# Side-chain requirements of a nanobody against the PqqA binding protein

The site considered here, on the PqqA binding protein of Pseudomonadota, poses a problem of mixed chemistry. Aromatic and aliphatic side chains lie among acidic ones on helices and loops, next to a short strand. A binder has to cover nonpolar surface while leaving the neighbouring polar groups with water or another hydrogen-bonding partner. Every structure and every effect reported here is computed rather than measured.

The target sequence is: MNDPETTPPEIRRDAVPRIARGHRLQFEPAQDCHVLLYPEGMVTLNPSAAEILGRCDGARTVAELCAALSADFGGAAVDDDVHHFLQLARSHGWVTLD

The starting nanobody is: QVQLVESGGALVQPGGSLRLSCAASGFTVRFYEMRWYRQAPGKEREWVAYIKRRDGSTSYEDSVKGRFTISRDDARNTVYLQMNSLKPEDTAVYYCAKEAFVSVGPPKFSWGQGTQVTVSS

Co-folded model of the target and the binder:
């Protein structure tokens, strides 16, 4: 039996991500990038991170999010990058997954 | 695996021109922001130019604007830096860099090994 503390939970394709309360995605025109704002600070996002977070609206599954991004990139396999990002976002409390 | 191989660096006189190439493998350059950086001896690596994924819009550091042009050839999976009106202060190792598809906070890059450009009489 694997120790659950050594393997983070996998992101299920049917999970529905949502930006956590107290966090806000915002575009900063002067710096030409998006940021995620929260009470303790902010973090800058490259365009793909912003596109992923912008789709974390509580209304679409991880599978739907991956499909939309893949279509935007000519069918490119983006699933691993999206899953790794969502794991990071969950660990920092930026998103919830239901 | 991701590989970036820069070439085209040379010794050139002030006012001269060079074209650097960055041959990429393991990924398709058109889907990533690609950048050129440079590092002069004893200095920190500094940004020179980028080309955005897909639409290919470009941006340049002020000191090279109008002299340098970043471009890419999607069929050859290669990024270029055309350098004109070269000056001694352009002397540096030039690095090609691929930004990670998703980055949070400081940008994360995959780097090539660099190519030396020397501008002196």
């Amino acid at each position: 039996m694997n120790d659950p503390e050594t393997t983070p939970p996998e992101i299920r394709r049917d999970a529905v991500p949502r930006i956590a309360r107290g966090h806000r995605l915002q575009f900063e025109p002067a710096q030409d990038c998006h940021v995620l704002l929260y009470p303790e600070g902010m973090v800058t996002l490259n365009p793909s991170a912003a596109e992923i977070l912008g789709r974390c609206d509580g209304a679409r599954t991880v599978a739907e999010l991956c499909a939309a991004l893949s279509a935007d990139f000519g069918g490119a396999a983006v699933d691993d990058d999206v899953h790794h990002f969502l794991q990071l976002a969950r660990s920092h409390g930026w998103v919830t997954l239901d | 695996q991701v590989q970036l191989v820069e070439s085209g660096g040379a010794l050139v006189q002030p006012g001269g021109s060079l074209r650097l190439s960055c041959a990429a493998s393991g990924f398709t350059v058109r889907f990533y922001e690609m950048r050129w950086y440079r590092q002069a001896p004893g200095k920190e690596r500094e940004w020179v130019a980028y080309i955005k994924r897909r639409d290919g819009s470009t941006s340049y550091e002020d000191s090279v604007k109008g002299r340098f042009t970043i471009s890419r050839d999607d069929a050859r999976n290669t990024v270029y830096l055309q350098m004109n009106s070269l000056k001694p202060e352009d002397t540096a190792v030039y690095y090609c860099a691929k930004e990670a598809f998703v980055s949070v906070g400081p940008p994360k890059f995959s780097w090539g090994q660099g190519t030396q450009v020397t501008v002196s009489s």

Residues are numbered sequentially along each chain, without an antibody numbering scheme. Each trial makes one or more replacements in the best design so far, called the template, and is judged against it.

At the outset, the binder's CDR3 loop hydrogen-bonds through its backbone to target Thr44, Asn46 and Ser48. In CDR2, Lys52 and Arg53 form salt bridges with target Asp32 and Glu51 respectively, while Phe31 of CDR1 rests against target Phe73.

## CDR2 and CDR3, from the Phe73 loop to the strand

The first trial models R53K, which appears to impair binding. Binder Arg53 lies against target Pro47, Ser48 and Phe73, hydrogen-bonds to Ser48 and pairs with Glu51, whereas the lysine variant cannot be placed reliably. Since lysine keeps the charge, the flat shape or hydrogen-bonding geometry of arginine may be what matters.

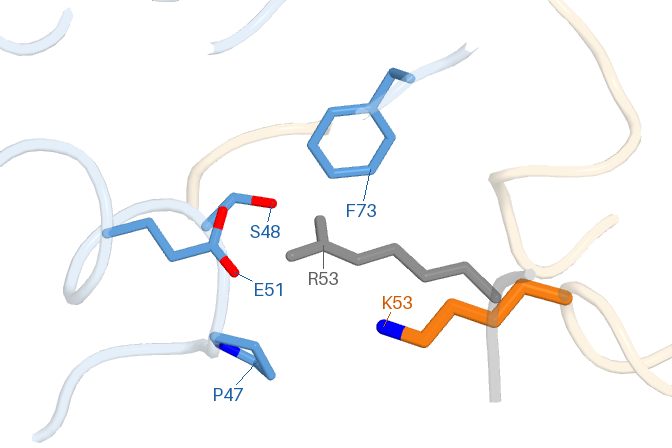
R53K is shown with the old side chain in gray, the new one in orange, and target Pro47, Ser48, Glu51 and Phe73 in blue. Each close-up shows one of several predicted models, with close polar atoms joined by dashes; a bond that most other predictions lack is treated as absent in the text.

A100L is predicted to make the binder neither tighter nor looser than the template. Alanine and leucine both hydrogen-bond to target Asn46 through the backbone, which probably explains why the extra bulk matters little. Alanine is retained.

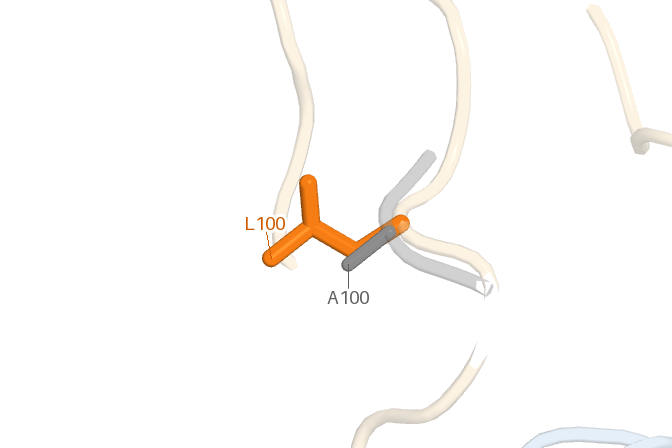
A100L is shown with no target residue near enough to be drawn.

R54M leaves an equally good binder in the prediction. Binder Arg54 contacts target Asp72 and Phe73 and hydrogen-bonds to the Asp72 backbone, while methionine finds no lasting partner. The arginine's contacts therefore seem dispensable, although a new contact between binder Val102 and target Ile52 may compensate.

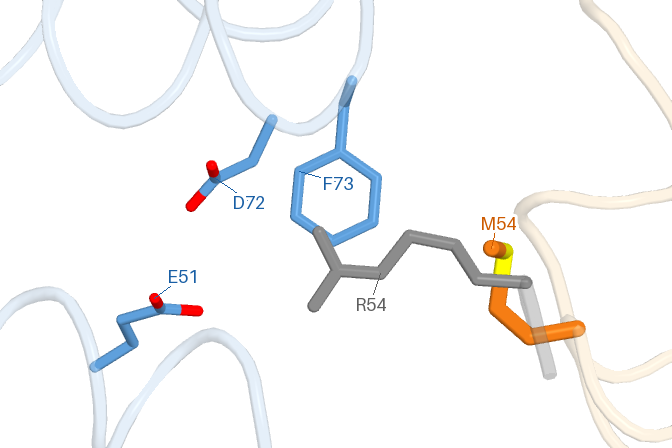
R54M is shown near target Glu51, Asp72 and Phe73.

For R54G, the computed affinity is seemingly the same as the template's. Glycine makes no persistent contact with the target, which supports the view that this side chain contributes little in the starting pose. The starting design remains the template.

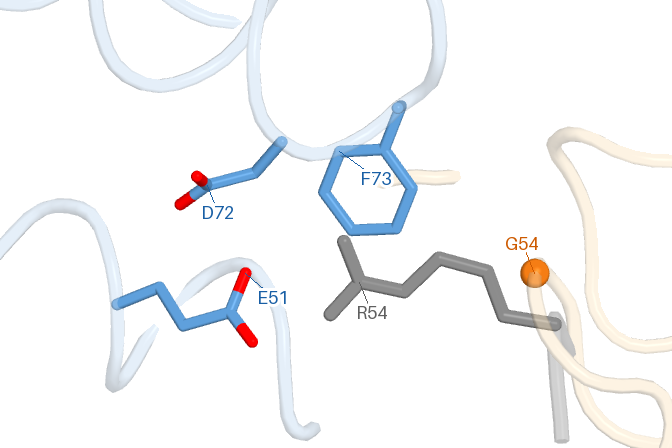
R54G is shown near target Glu51, Asp72 and Phe73.

The next trial models R53K+F101P+S103I, which appears to impair binding severely. In the template, binder Phe101 and Ser103 both hydrogen-bond to target Asn46 through their backbones, but the variant has no dependable pose. Proline lacks a backbone NH and could disturb this arrangement. However, R53K is unfavourable alone, and the shares of the other replacements are unknown.

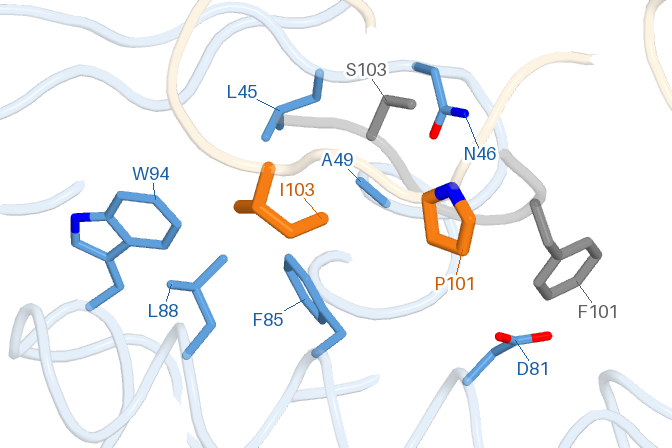
F101P and S103I are shown with the variant laid onto the earlier pose, near target Leu45, Asn46, Phe85 and Trp94.

Y50K+R54K+V104M is expected to make a far tighter binder than the template. Binder Tyr50 only grazes target Asp32, and Lys50 has no stable partner. Lys54 forms a salt bridge with target Glu51 in place of the arginine's bond to Asp72, and stays against Phe73. Met104 merely brushes target Met42 and Val43, where valine sat against Val43 and Trp94.

The pose also shifts: binder Lys52 releases target Asp32, and binder Thr28 gains hydrogen bonds to target Asp81 and the Ala77 backbone. The gain may owe more to this engagement of CDR1 than to the new side chains' own contacts, and no single replacement can be credited. All three are carried into the new template.

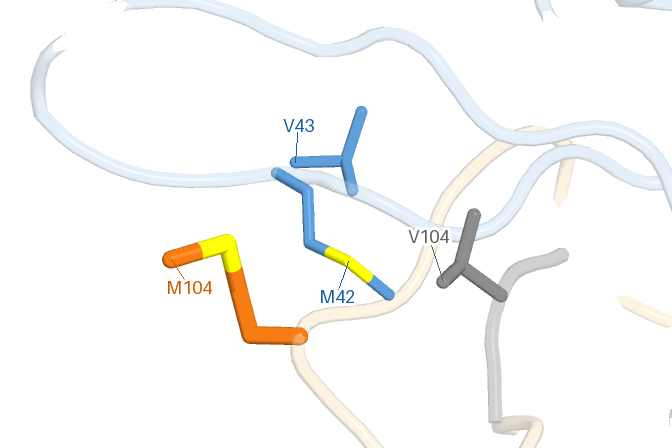
V104M is shown beside target Met42 and Val43, with the old binder laid onto the new pose.

R53H yields a binder predicted to be stronger. In the shifted pose, binder Arg53 touches target Pro47 and Phe73 and pairs with Glu51. Histidine keeps the nonpolar contacts, and both lies against Glu51 and hydrogen-bonds to it. Binder Phe31 also reaches target Glu51, while binder Lys54 loses its salt bridge there. A compact polar ring thus seems to suit this spot better than a long cation, and His53 joins the template.

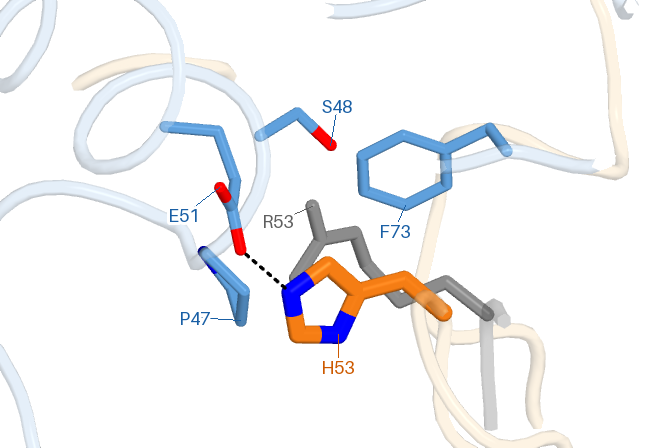
R53H is shown among target Pro47, Ser48, Glu51 and Phe73.

With H53W+F101L+S103D, the computed affinity seems far lower than the template's. Binder Trp53 covers the same target residues as histidine, plus Ser48, but lacks the hydrogen bond to Glu51. Leu101 loses touch with target Ser48, while Asp103 preserves the backbone pairing with target Thr44. The lost bond, the smaller side chain at 101 and the added negative charge could each contribute.

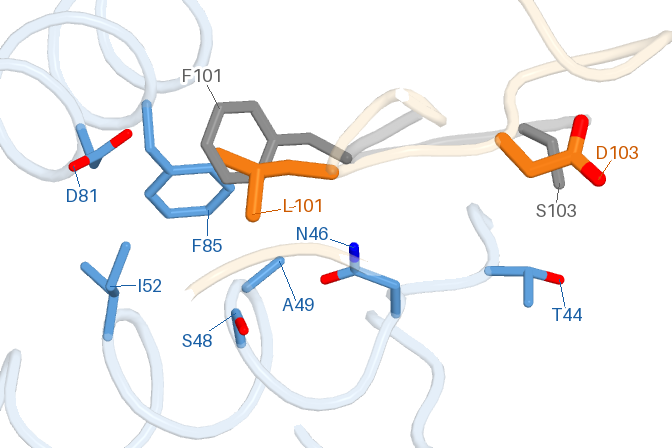
F101L and S103D are shown near target Thr44, Asn46, Ser48, Ala49 and Phe85.

## The aromatic residues facing the target helices

Modelled alone, F31Y appears to impair binding greatly. In the template, binder Phe31 nestles among target Ser48, Glu51, Ile52, Leu69, Phe73, Val78 and Asp81, with its backbone bonded to Ser48. Tyrosine reaches only Phe73, the pose shifts, and binder Thr28 loses its hydrogen bonds to target Ala77 and Asp81. This largely nonpolar pocket probably has no room or no suitable partner for a hydroxyl group.

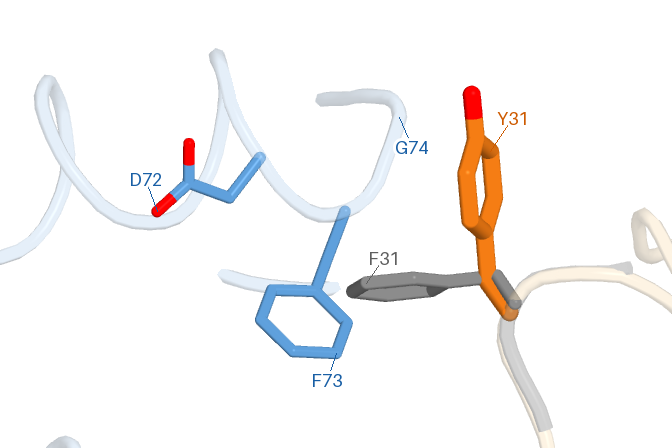
F31Y is shown near target Asp72, Phe73 and Gly74, with the old binder laid onto the new pose.

R30K+F31V+S103G is predicted to make the binder much looser. Binder Lys30 loses the arginine's contact with target Ala76, Val31 keeps only target Phe73, and Gly103 gives up the backbone pairing with target Thr44. Valine is plausibly too short to fill the pocket and glycine may loosen CDR3, but their effects cannot be separated.

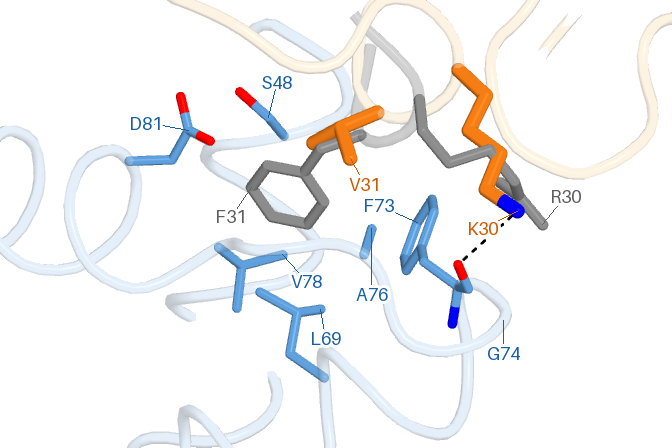
F31V and R30K are shown near target Leu69, Phe73, Ala76 and Val78.

F101L on its own leaves a far weaker binder in the prediction. Like phenylalanine, binder Leu101 pairs with the backbone of target Asn46 and touches Ser48, Ala49 and Phe85, so the local contacts do not explain the loss. Further away, binder Thr28 loses its bonds to target Asp81, suggesting that the ring helps to seat the binder. This replacement could suffice to explain the result of H53W+F101L+S103D.

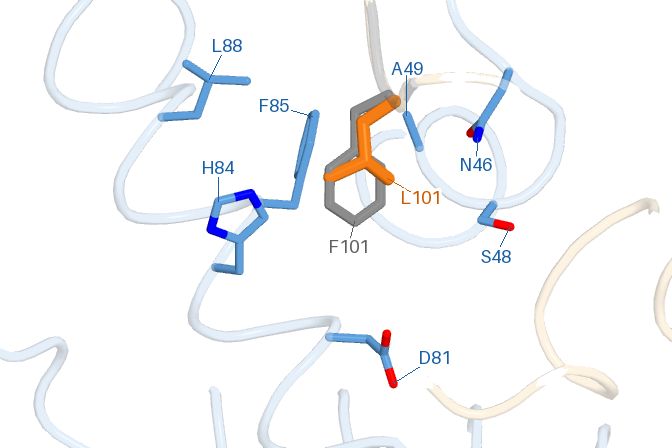
F101L is shown among target Asn46, Ser48, Ala49, Asp81 and Phe85.

The predicted affinity of F31Y+Y32F+H53R is, it seems, far below the template's. The binder adopts a different pose, with Tyr31 outside the pocket against target Phe73 and Gly74. Binder Phe32 lacks the tyrosine's hydrogen bond to target Asp81, and Arg53 pairs with target Asp72 instead of meeting Glu51. The result agrees with the single-replacement trials, which favour Phe31 and His53.

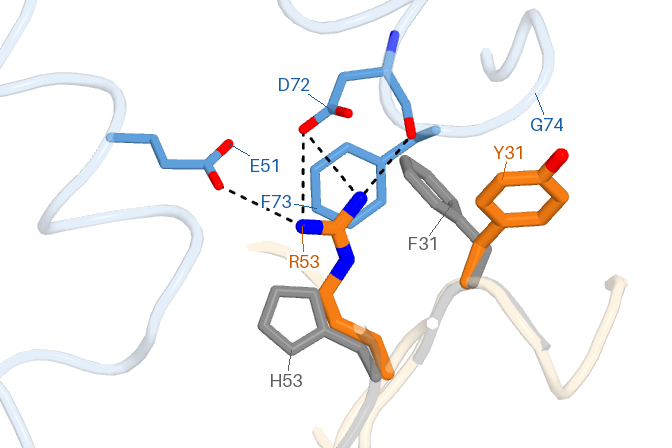
F31Y and H53R are shown near target Glu51, Asp72, Phe73 and Gly74, with the old binder laid onto the new pose.

## CDR1 and its neighbours around Ser48 and Asp81

The next trial models Y32T, which appears to leave binding unaffected. Binder Tyr32 lies against target Ser48 and Asp81 and hydrogen-bonds to the latter, whereas threonine hardly reaches Ser48. Either these contacts add little, or their loss is offset as binder Lys54 parts from the like charge of target Arg55. The template keeps tyrosine.

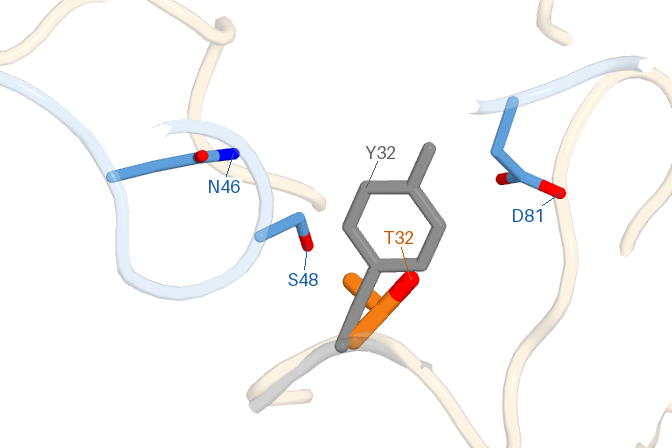
Y32T is shown near target Asn46, Ser48 and Asp81.

T28H+H53L+E99N is expected to make the binder looser than the template. Binder His28 rests on target Ala76 without the threonine's hydrogen bonds to Ala77 and Asp81. Leu53 keeps target Pro47 and Phe73 but loses Glu51, and Asn99 reproduces the glutamate's contacts with target Asn46. The polar contacts lost at 28 and 53 are the likelier causes, though neither is isolated.

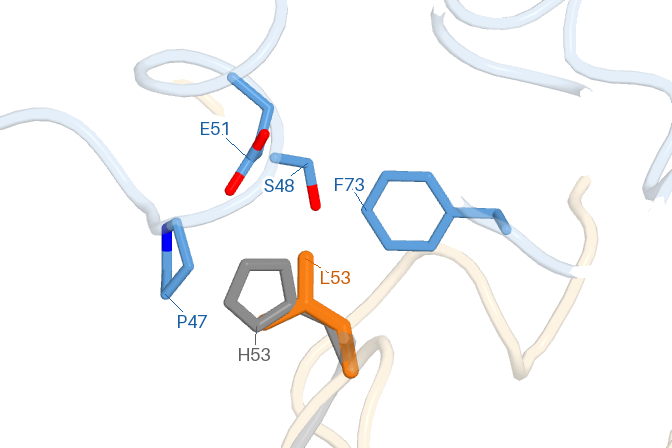
H53L is shown among target Pro47, Ser48, Glu51 and Phe73.

Y32L+E33L+G105S gives a binder computed to be much weaker. Binder Leu32 exchanges target Asp81 for Asn46, Leu33 stays against target Pro47, and Ser105 loses the glycine's faint contact with target Thr44. Given that Y32T is tolerated, these changes explain the large effect poorly. The backbone bond from binder Phe31 to target Ser48 also disappears, which may indicate a disturbed CDR1.

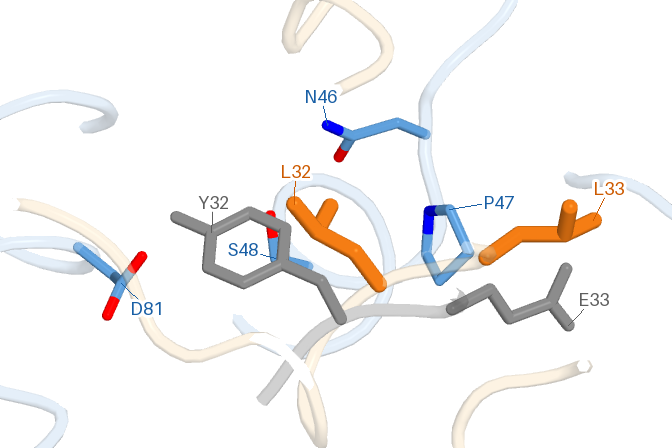
Y32L and E33L are shown near target Asn46, Pro47, Ser48 and Asp81.

For R30M, the predicted affinity is seemingly lower than the template's. Binder Arg30 spans target Phe73 and Ala76, but methionine touches only Phe73. Binder Phe31 and Glu33 also lose contact with target Glu51 and Pro47 respectively, so arginine may help to hold the whole loop in place.

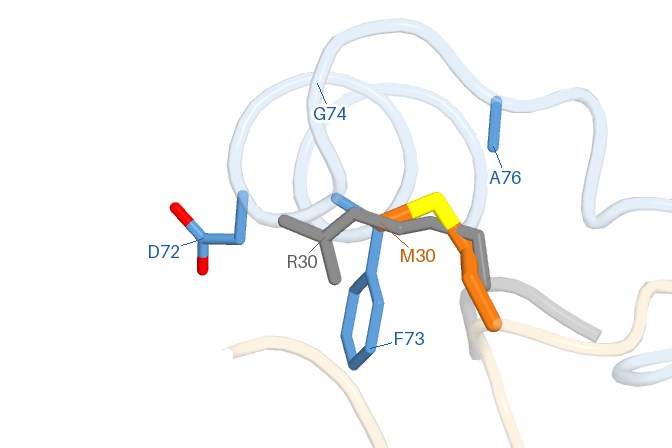
R30M is shown beside target Asp72, Phe73, Gly74 and Ala76.

When F31W+E99R+F101Q is modelled, it appears to impair binding severely. No reliable pose emerges, so the explanation rests on the template's contacts. Binder Trp31 may be too large for the pocket, and Gln101 is a polar substitute for a ring that lies against target Phe85. Arg99 also reverses a charge beside target Asn46, and none of these effects is isolated.

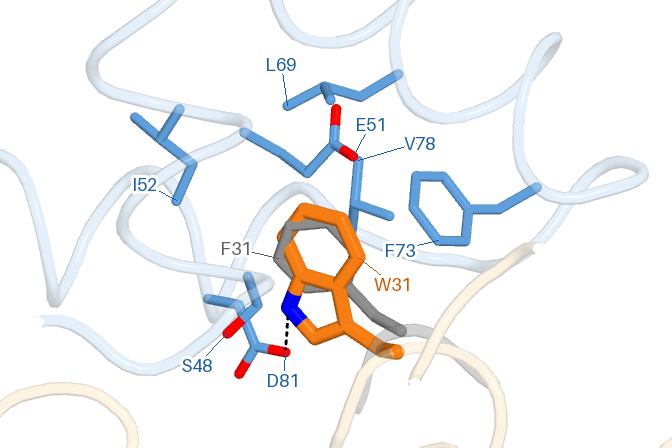
F31W is shown with target Ser48, Ile52, Leu69, Phe73 and Val78.

## The interface as a whole

The best design carries Y50K+R53H+R54K+V104M. It is predicted to bind far better than the starting nanobody, and its interface is modelled with confidence.

Its sequence is: QVQLVESGGALVQPGGSLRLSCAASGFTVRFYEMRWYRQAPGKEREWVAKIKHKDGSTSYEDSVKGRFTISRDDARNTVYLQMNSLKPEDTAVYYCAKEAFVSMGPPKFSWGQGTQVTVSS

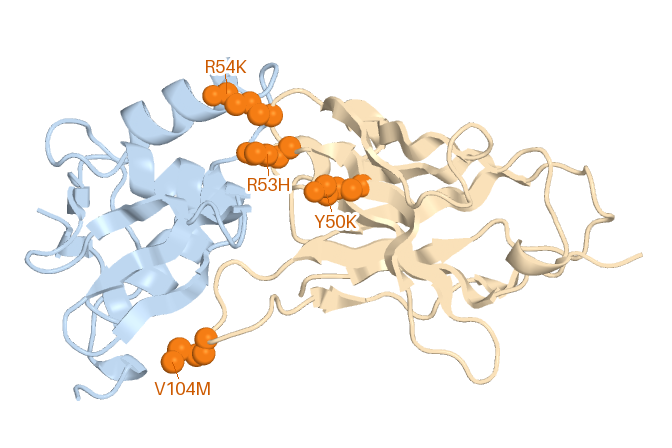
The final complex is shown with the target in pale blue, the binder in pale orange, and the side chains that differ from the start as orange spheres.

The predictions favour a binder built around two phenylalanines: Phe31 in the pocket lined by target Ile52, Leu69, Phe73 and Val78, and Phe101 against target Ala49 and Phe85. Around them, they favour histidine at 53, a compact ring able to hydrogen-bond to target Glu51, and arginine at 30, reaching across target Phe73 and Ala76. The preferred pose also has a small hydroxyl-bearing side chain at 28 beside target Asp81, and a CDR3 backbone paired with target Thr44 and Asn46, although neither feature is tested alone.

Binder position 32 tolerates threonine, and positions 54 and 100 tolerate the replacements tried in the starting pose. The predictions argue against an added hydroxyl at 31, leucine at 101, methionine at 30 and, in the starting pose, lysine at 53. Less directly, they disfavour a smaller or larger residue at 31 and the loss of the hydrogen bond at 53. At the positions that carry this interface, even a conservative replacement can be costly to predicted binding.